# Mutating a minibinder against a Sphingopyxis PRC-barrel domain-containing protein

Target sequence: MRTIMLAALSATLLAACSDANEAAEDRLEKSAETSASVAGPVPAAFGLSEAELLNADIVGAEGKEVGDVAQVLRASDGKVDRLLVEVEGSNPDRYVELPILGLRTVVNGDDTDLATSLTRADLMAMPEVPLPKA

Starting binder: SPEDERFFQSALTQVYVVNPEVKEAYEEFKKKHGPDGFSEEDAAEFREQAEEFMDMYQENPDEAEKEFQEFIKEFLKERSQ

The predicted pose of the binder on its target:
Amino acid sequence: MRTIMLAALSATLLAACSDANEAAEDRLEKSAETSASVAGPVPAAFGLSEAELLNADIVGAEGKEVGDVAQVLRASDGKVDRLLVEVEGSNPDRYVELPILGLRTVVNGDDTDLATSLTRADLMAMPEVPLPKA
Amino acid sequence: SPEDERFFQSALTQVYVVNPEVKEAYEEFKKKHGPDGFSEEDAAEFREQAEEFMDMYQENPDEAEKEFQEFIKEFLKERSQ
């Protein structure tokens, strides 16, 4: 009797779940890039374009990166009011919404980053955002 | 809505960690309403009022931070009475 067949089935199920999450993250990334392309160089928040916001790191209270901007989110009136942030070093990837209220710009060479008073642990404690479905 | 609740919780967290007066106001809020006292109505109203600060944060962040923290404190106190 070949016990190896049961292990292969288990690996297939894990791969299927991982593929679903990966597809959702790919859709999120493409959506964010499309929105930034449509918006163009027009300032979206803090005098930065959506593309510049998507390239920004979130720098925490300790002066270290605590997350990356994954999406620029807008209120119903079309203004940017929050960012979708992937928390640094999370596994599985954890996304939280971070209101722009309380963020500040920090110039880092030719780039502009966003500073928060929060630590990485504070971000990990925030409500997780489920990724959008197709 | 779940989005409004996330917005409220995230905004409160940003201020709570740096402002002891807001922390105290939130503790009083919890005493009146219980540990599960946060409502969808409070979250929706908070988000609507908080949107007034968006432009201010981008133009004058030091002043905006002070005013937003006072707003949150007042918001919690009004609902604790």

All structures and outcomes described here are computational predictions, plausible but not verified by experiment.

## 1. E3R

Binder E3, in helix 1, only grazes target R82. Changing it to arginine is expected to reduce affinity sharply. The model cannot place this mutant reliably, perhaps because a positive charge now faces R82. The starting design remains the current lead.

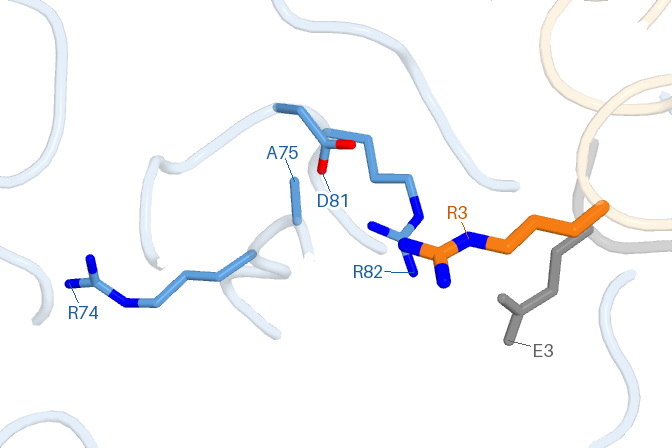
E3R near target R74, A75, D81 and R82, with the old side chain gray, the new one orange and target residues blue. These views use one predicted model apiece and draw its polar contacts as dashes; some don't hold up in repeat predictions, and the text doesn't count them.

## 2. A11V and D55Y

Binder A11 brushes target P99, while D55, in helix 3, forms a salt bridge with target K79. The mutant comes out behind in the prediction. V11 rests against P99, but Y55 finds no steady partner, and the binder shifts, losing the contacts of R6 and Q9 with target P127 and of F7 with P99. Either added bulk or the missing salt bridge could be responsible.

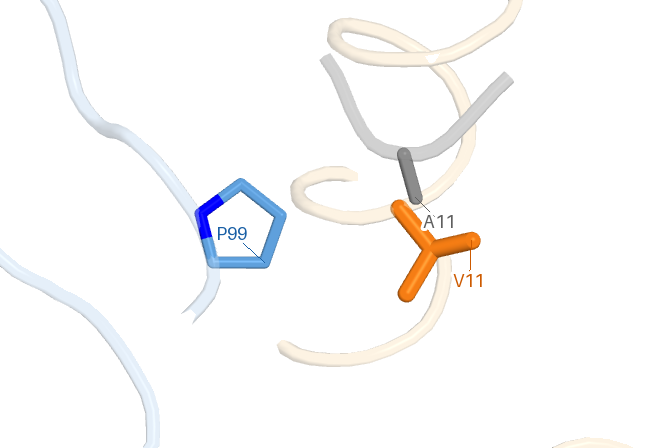
A11V beside target P99.

## 3. E51W and P61E

Binder E51 sits near the like charges of target D77 and D81. P61, in helix 4, lies against target R104 and hydrogen-bonds to it through the backbone. The modelled interface deteriorates badly. No reliable binding geometry emerges, so neither mutation can be singled out.

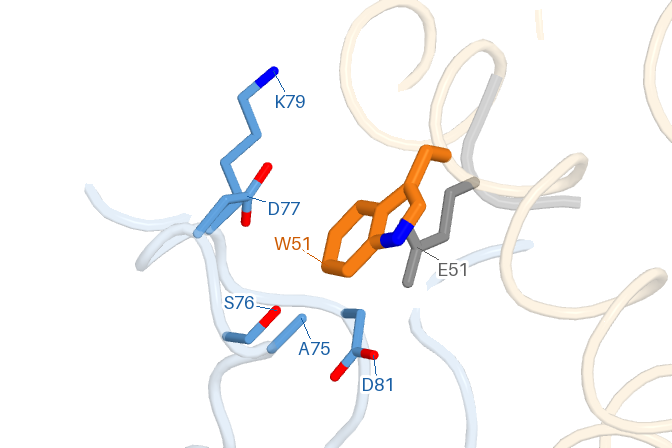
E51W near target A75, D77, K79 and D81.

## 4. Q9W and F53L

Binder Q9 rests on target P127, and F53 just reaches target L101. Together, the mutations are predicted to destabilize the complex severely. The binder's placement becomes uncertain, leaving no contacts to explain why.

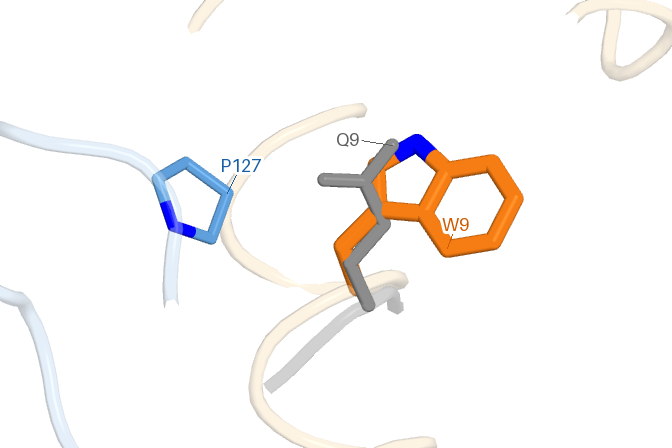
Q9W beside target P127.

## 5. T13I

Binder T13, in helix 1, lies against target M126. Isoleucine here is expected to enhance affinity. I13 touches both A125 and M126, and binder Q14 gains a hydrogen bond to the backbone of target P99. Replacing a hydroxyl with more hydrocarbon probably suits this nonpolar patch. The mutant becomes the current lead.

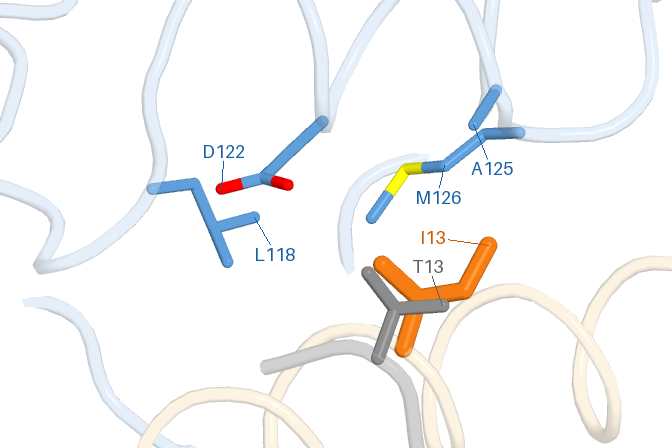
T13I among target L118, D122, A125 and M126.

## 6. Q9E

This mutation adds a negative charge where binder Q9 meets target P127. The prediction is essentially unchanged. E9 keeps the contact, which likely depends on the carbon stem that glutamine and glutamate share. The current lead retains Q9.

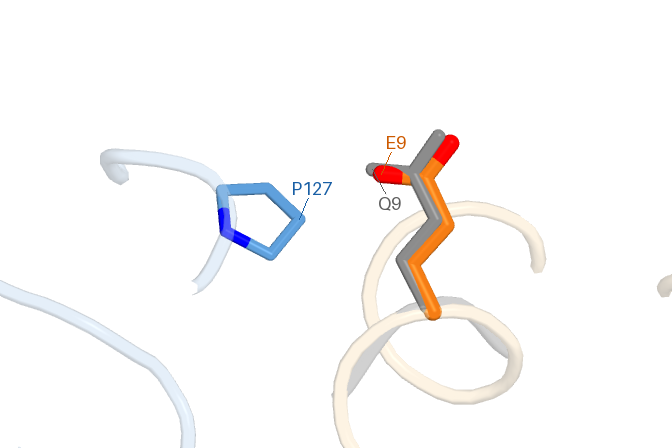
Q9E beside target P127.

## 7. R6K

Binder R6 forms a salt bridge with target E97 and lies along P127 and V129. With lysine, the modelled interface deteriorates. K6 sits against target R82 instead, and the binder shifts, with Q9, S10 and I13 losing contacts along target A125 to P127. Despite conserving charge, lysine seems to favor a poorer placement of helix 1.

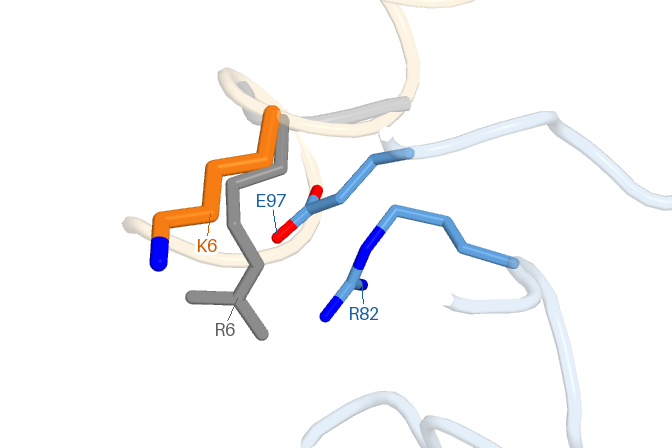
R6K with target R82 and E97, the old binder superimposed on the mutant.

## 8. R6F and D62E

Both mutations replace salt-bridging binder residues: R6 pairs with target E97, and D62 with target R104. The mutant falls far behind in the prediction. It has no dependable position on the target, and the effects of the aromatic ring and the longer acid cannot be separated.

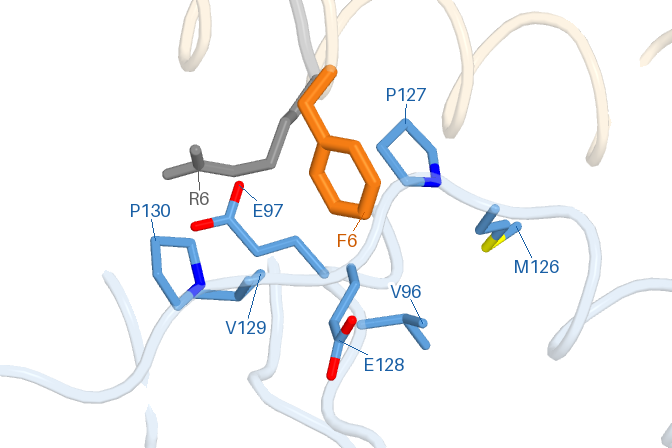
R6F near target E97, P127 and V129, with the mutant superimposed on the earlier design.

## 9. R6F and E51L

Phenylalanine again replaces binder R6, the partner of target E97, while leucine replaces binder E51, near target D77. This pair is predicted to destabilize the complex greatly. Again the model finds no convincing arrangement. R6F is the common suspect, possibly too rigid and bulky beside E97, but it is not tested alone.

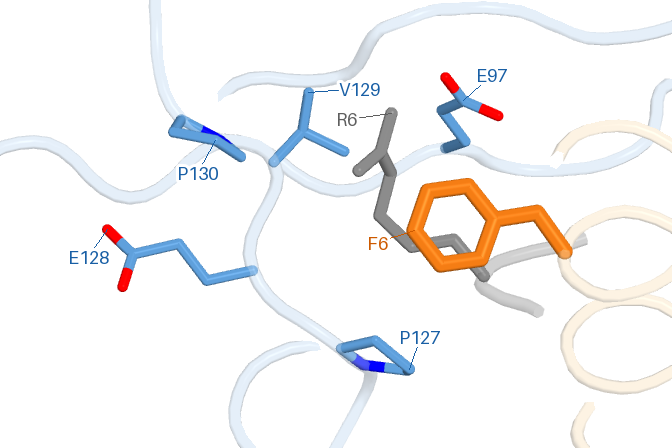
R6F near target E97, P127, E128 and V129.

## 10. F53Y and Y57Q

Binder F53 skims target L101. Binder Y57 touches target F46, I100 and L101, and hydrogen-bonds to R104 and the backbones of I100, G102 and L103. The mutant comes out ahead in the prediction.

Y53 makes fuller contact with L101. Q57 keeps the nonpolar contacts and the bonds to I100 and L103, while binder E65 now touches target G102. A slimmer side chain may fit this loop better despite fewer hydrogen bonds, though either mutation could supply the gain. Both enter the current lead.

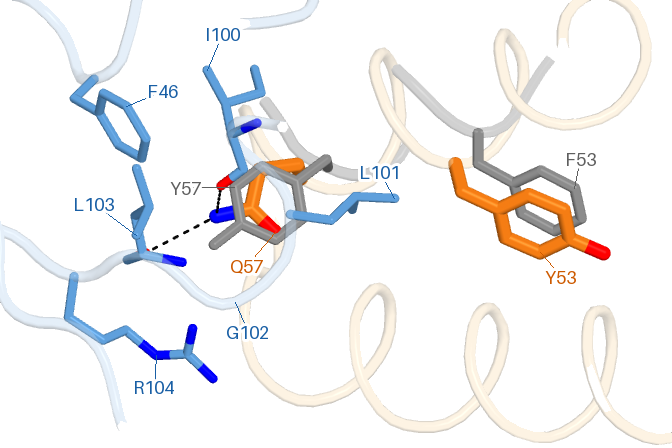
Y57Q and F53Y with target F46 and I100 through R104.

## 11. A43Y and I72A

Neither binder A43, in helix 3, nor I72, in helix 4, touches the target steadily. With both mutations, the modelled interface improves. The new residues also make no steady contact, but binder M54 gains target P99 and Q57 bonds to the backbone of target G102, while a few other contacts lapse. The effect may be indirect, through the arrangement of the helices; the contacts do not settle it. Both mutations are carried forward.

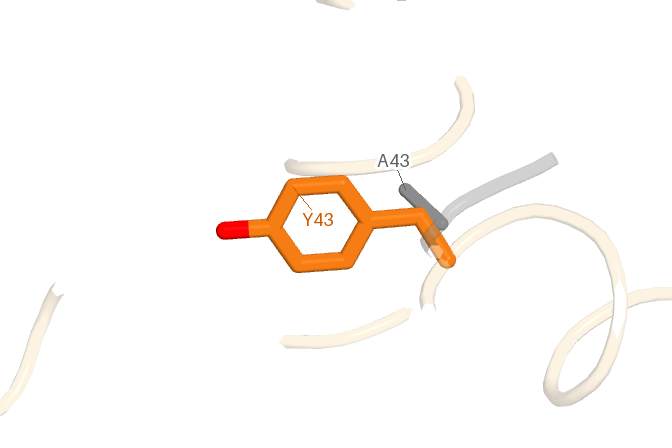
A43Y, with no target residue close enough to show.

## 12. K73V

Binder K73, in helix 4, has no lasting target contact. Valine leaves expected affinity about where it was. V73 is equally uninvolved in the interface, and the current lead stands.

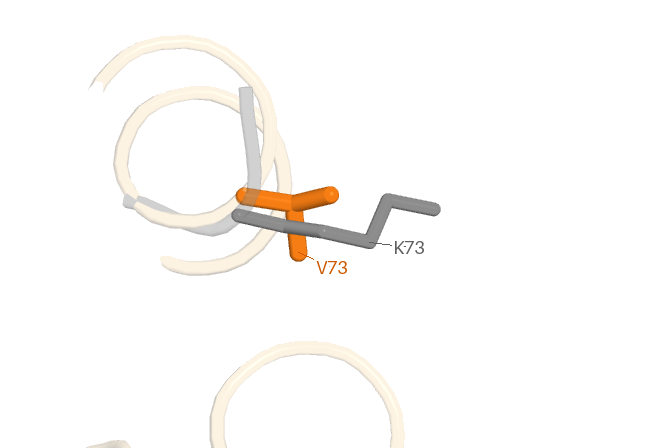
K73V, with no target residue nearby.

## 13. E51Y

Binder E51 lies near the acidic target residues D77 and D81. Tyrosine comes out level in the prediction. Y51 removes the like-charge pairing, touches target A75 and hydrogen-bonds to D81, while binder M54 loses target P99. The apparently better local chemistry brings no net gain, so E51 stays.

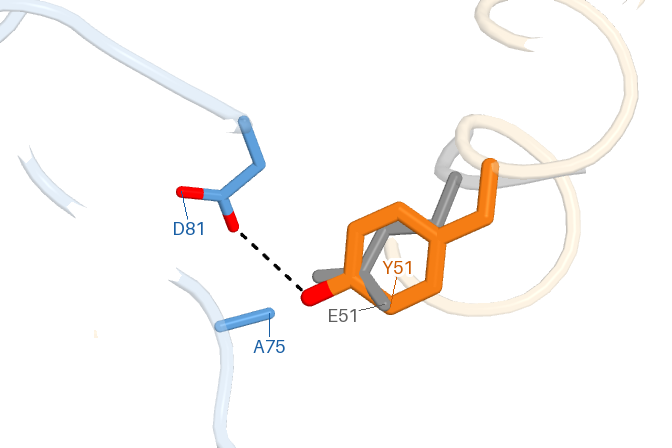
E51Y beside target A75 and D81.

## 14. R6S and Y53K

Binder R6 pairs with target E97 and touches P127, while Y53 rests on target L101. Predicted stability hardly moves. S6 gives up the salt bridge and scarcely reaches P127, K53 maintains the L101 contact, and binder F7 picks up target R82. The E97 bridge thus appears dispensable here, unless K53 compensates. Neither mutation is kept.

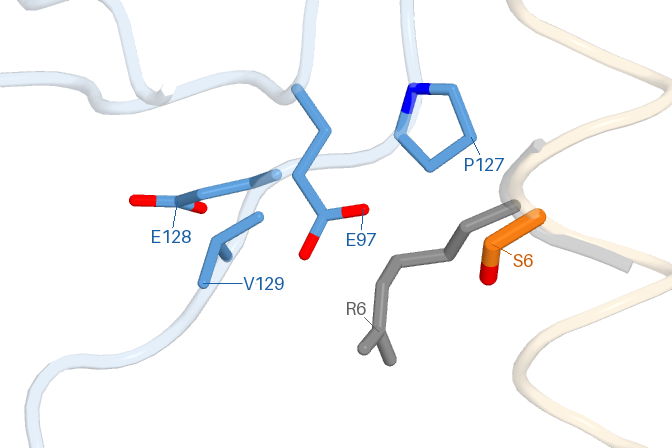
R6S near target E97, P127, E128 and V129.

## 15. M54L and E65R

Binder M54, in helix 3, contacts target D81, P99, I100 and L101, and binder E65 forms a salt bridge with target R104. The modelled interface holds roughly steady. L54 retains only D81 and I100, and R65 puts a like charge near R104. The contacts do not explain why these losses cost so little. The current lead is unchanged.

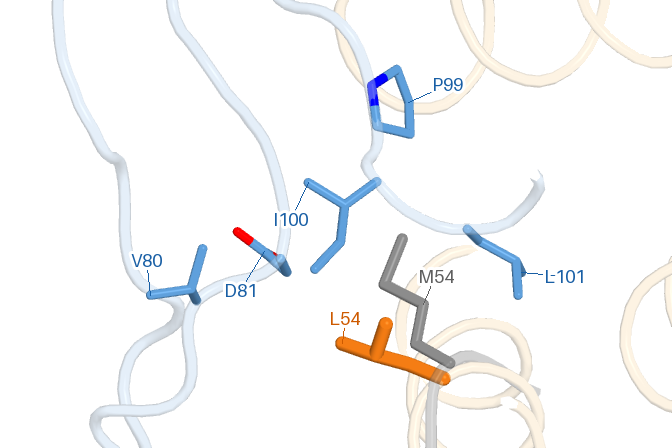
M54L among target V80, D81, P99, I100 and L101.

## 16. M54I

Isoleucine replaces binder M54 where it meets target D81, P99, I100 and L101. The mutation is predicted to stabilize the complex. I54 keeps all but P99, while binder E3 gains contact with target R82 and V17 with target L118. A compact, β-branched side chain may fit here with less flexibility to give up than methionine. This mutant becomes the current lead.

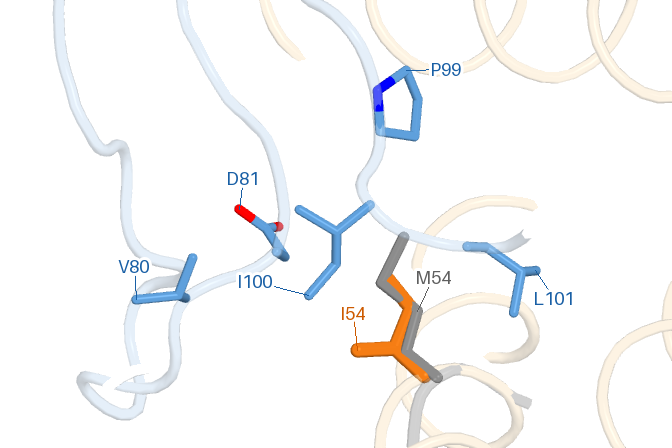
M54I among target V80, D81, P99, I100 and L101.

## What this target wants from a binder

The best design carries T13I, A43Y, F53Y, M54I, Y57Q and I72A. It comes out far ahead of the start in the prediction, with a confidently modelled interface.

Final binder: SPEDERFFQSALIQVYVVNPEVKEAYEEFKKKHGPDGFSEEDYAEFREQAEEYIDMQQENPDEAEKEFQEFAKEFLKERSQ

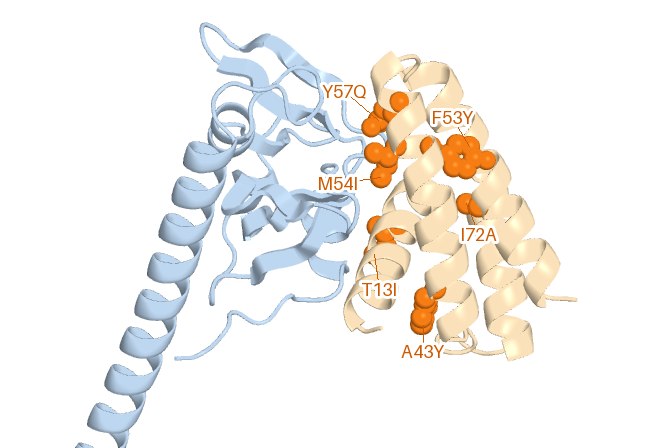
The final complex, with the target pale blue, the binder pale orange and the mutated side chains as orange spheres.

The predictions favor nonpolar coverage of two target patches. Binder helix 1 meets target L118 and A125 to P127 through Q9, S10, I13, Q14 and V17, while binder Y53, I54, Q57 and F68 gather around target L101. Isoleucine at binder positions 13 and 54 has the clearest support, since each is predicted to help alone. Y53 with Q57, and Y43 with A72, are supported only as pairs.

Polar binder side chains engage the target's backbone: S10 at E97, Q14 at P99 and L101, Q57 at I100 and G102, and Q58 at F46. Salt bridges join binder E3 to target R82, R6 to E97, R47 to D81, D55 to K79, and D62 and E65 to R104. Not all appear essential, as mutants lacking the bridge from R6 or E65 can come out level.

The predictions argue against arginine at binder position 3 and lysine at 6, and, less directly, phenylalanine at 6. The pairs A11V with D55Y, E51W with P61E, and Q9W with F53L are also disfavored. Glutamate at 9, tyrosine at 51 and valine at 73 are tolerated without predicted benefit.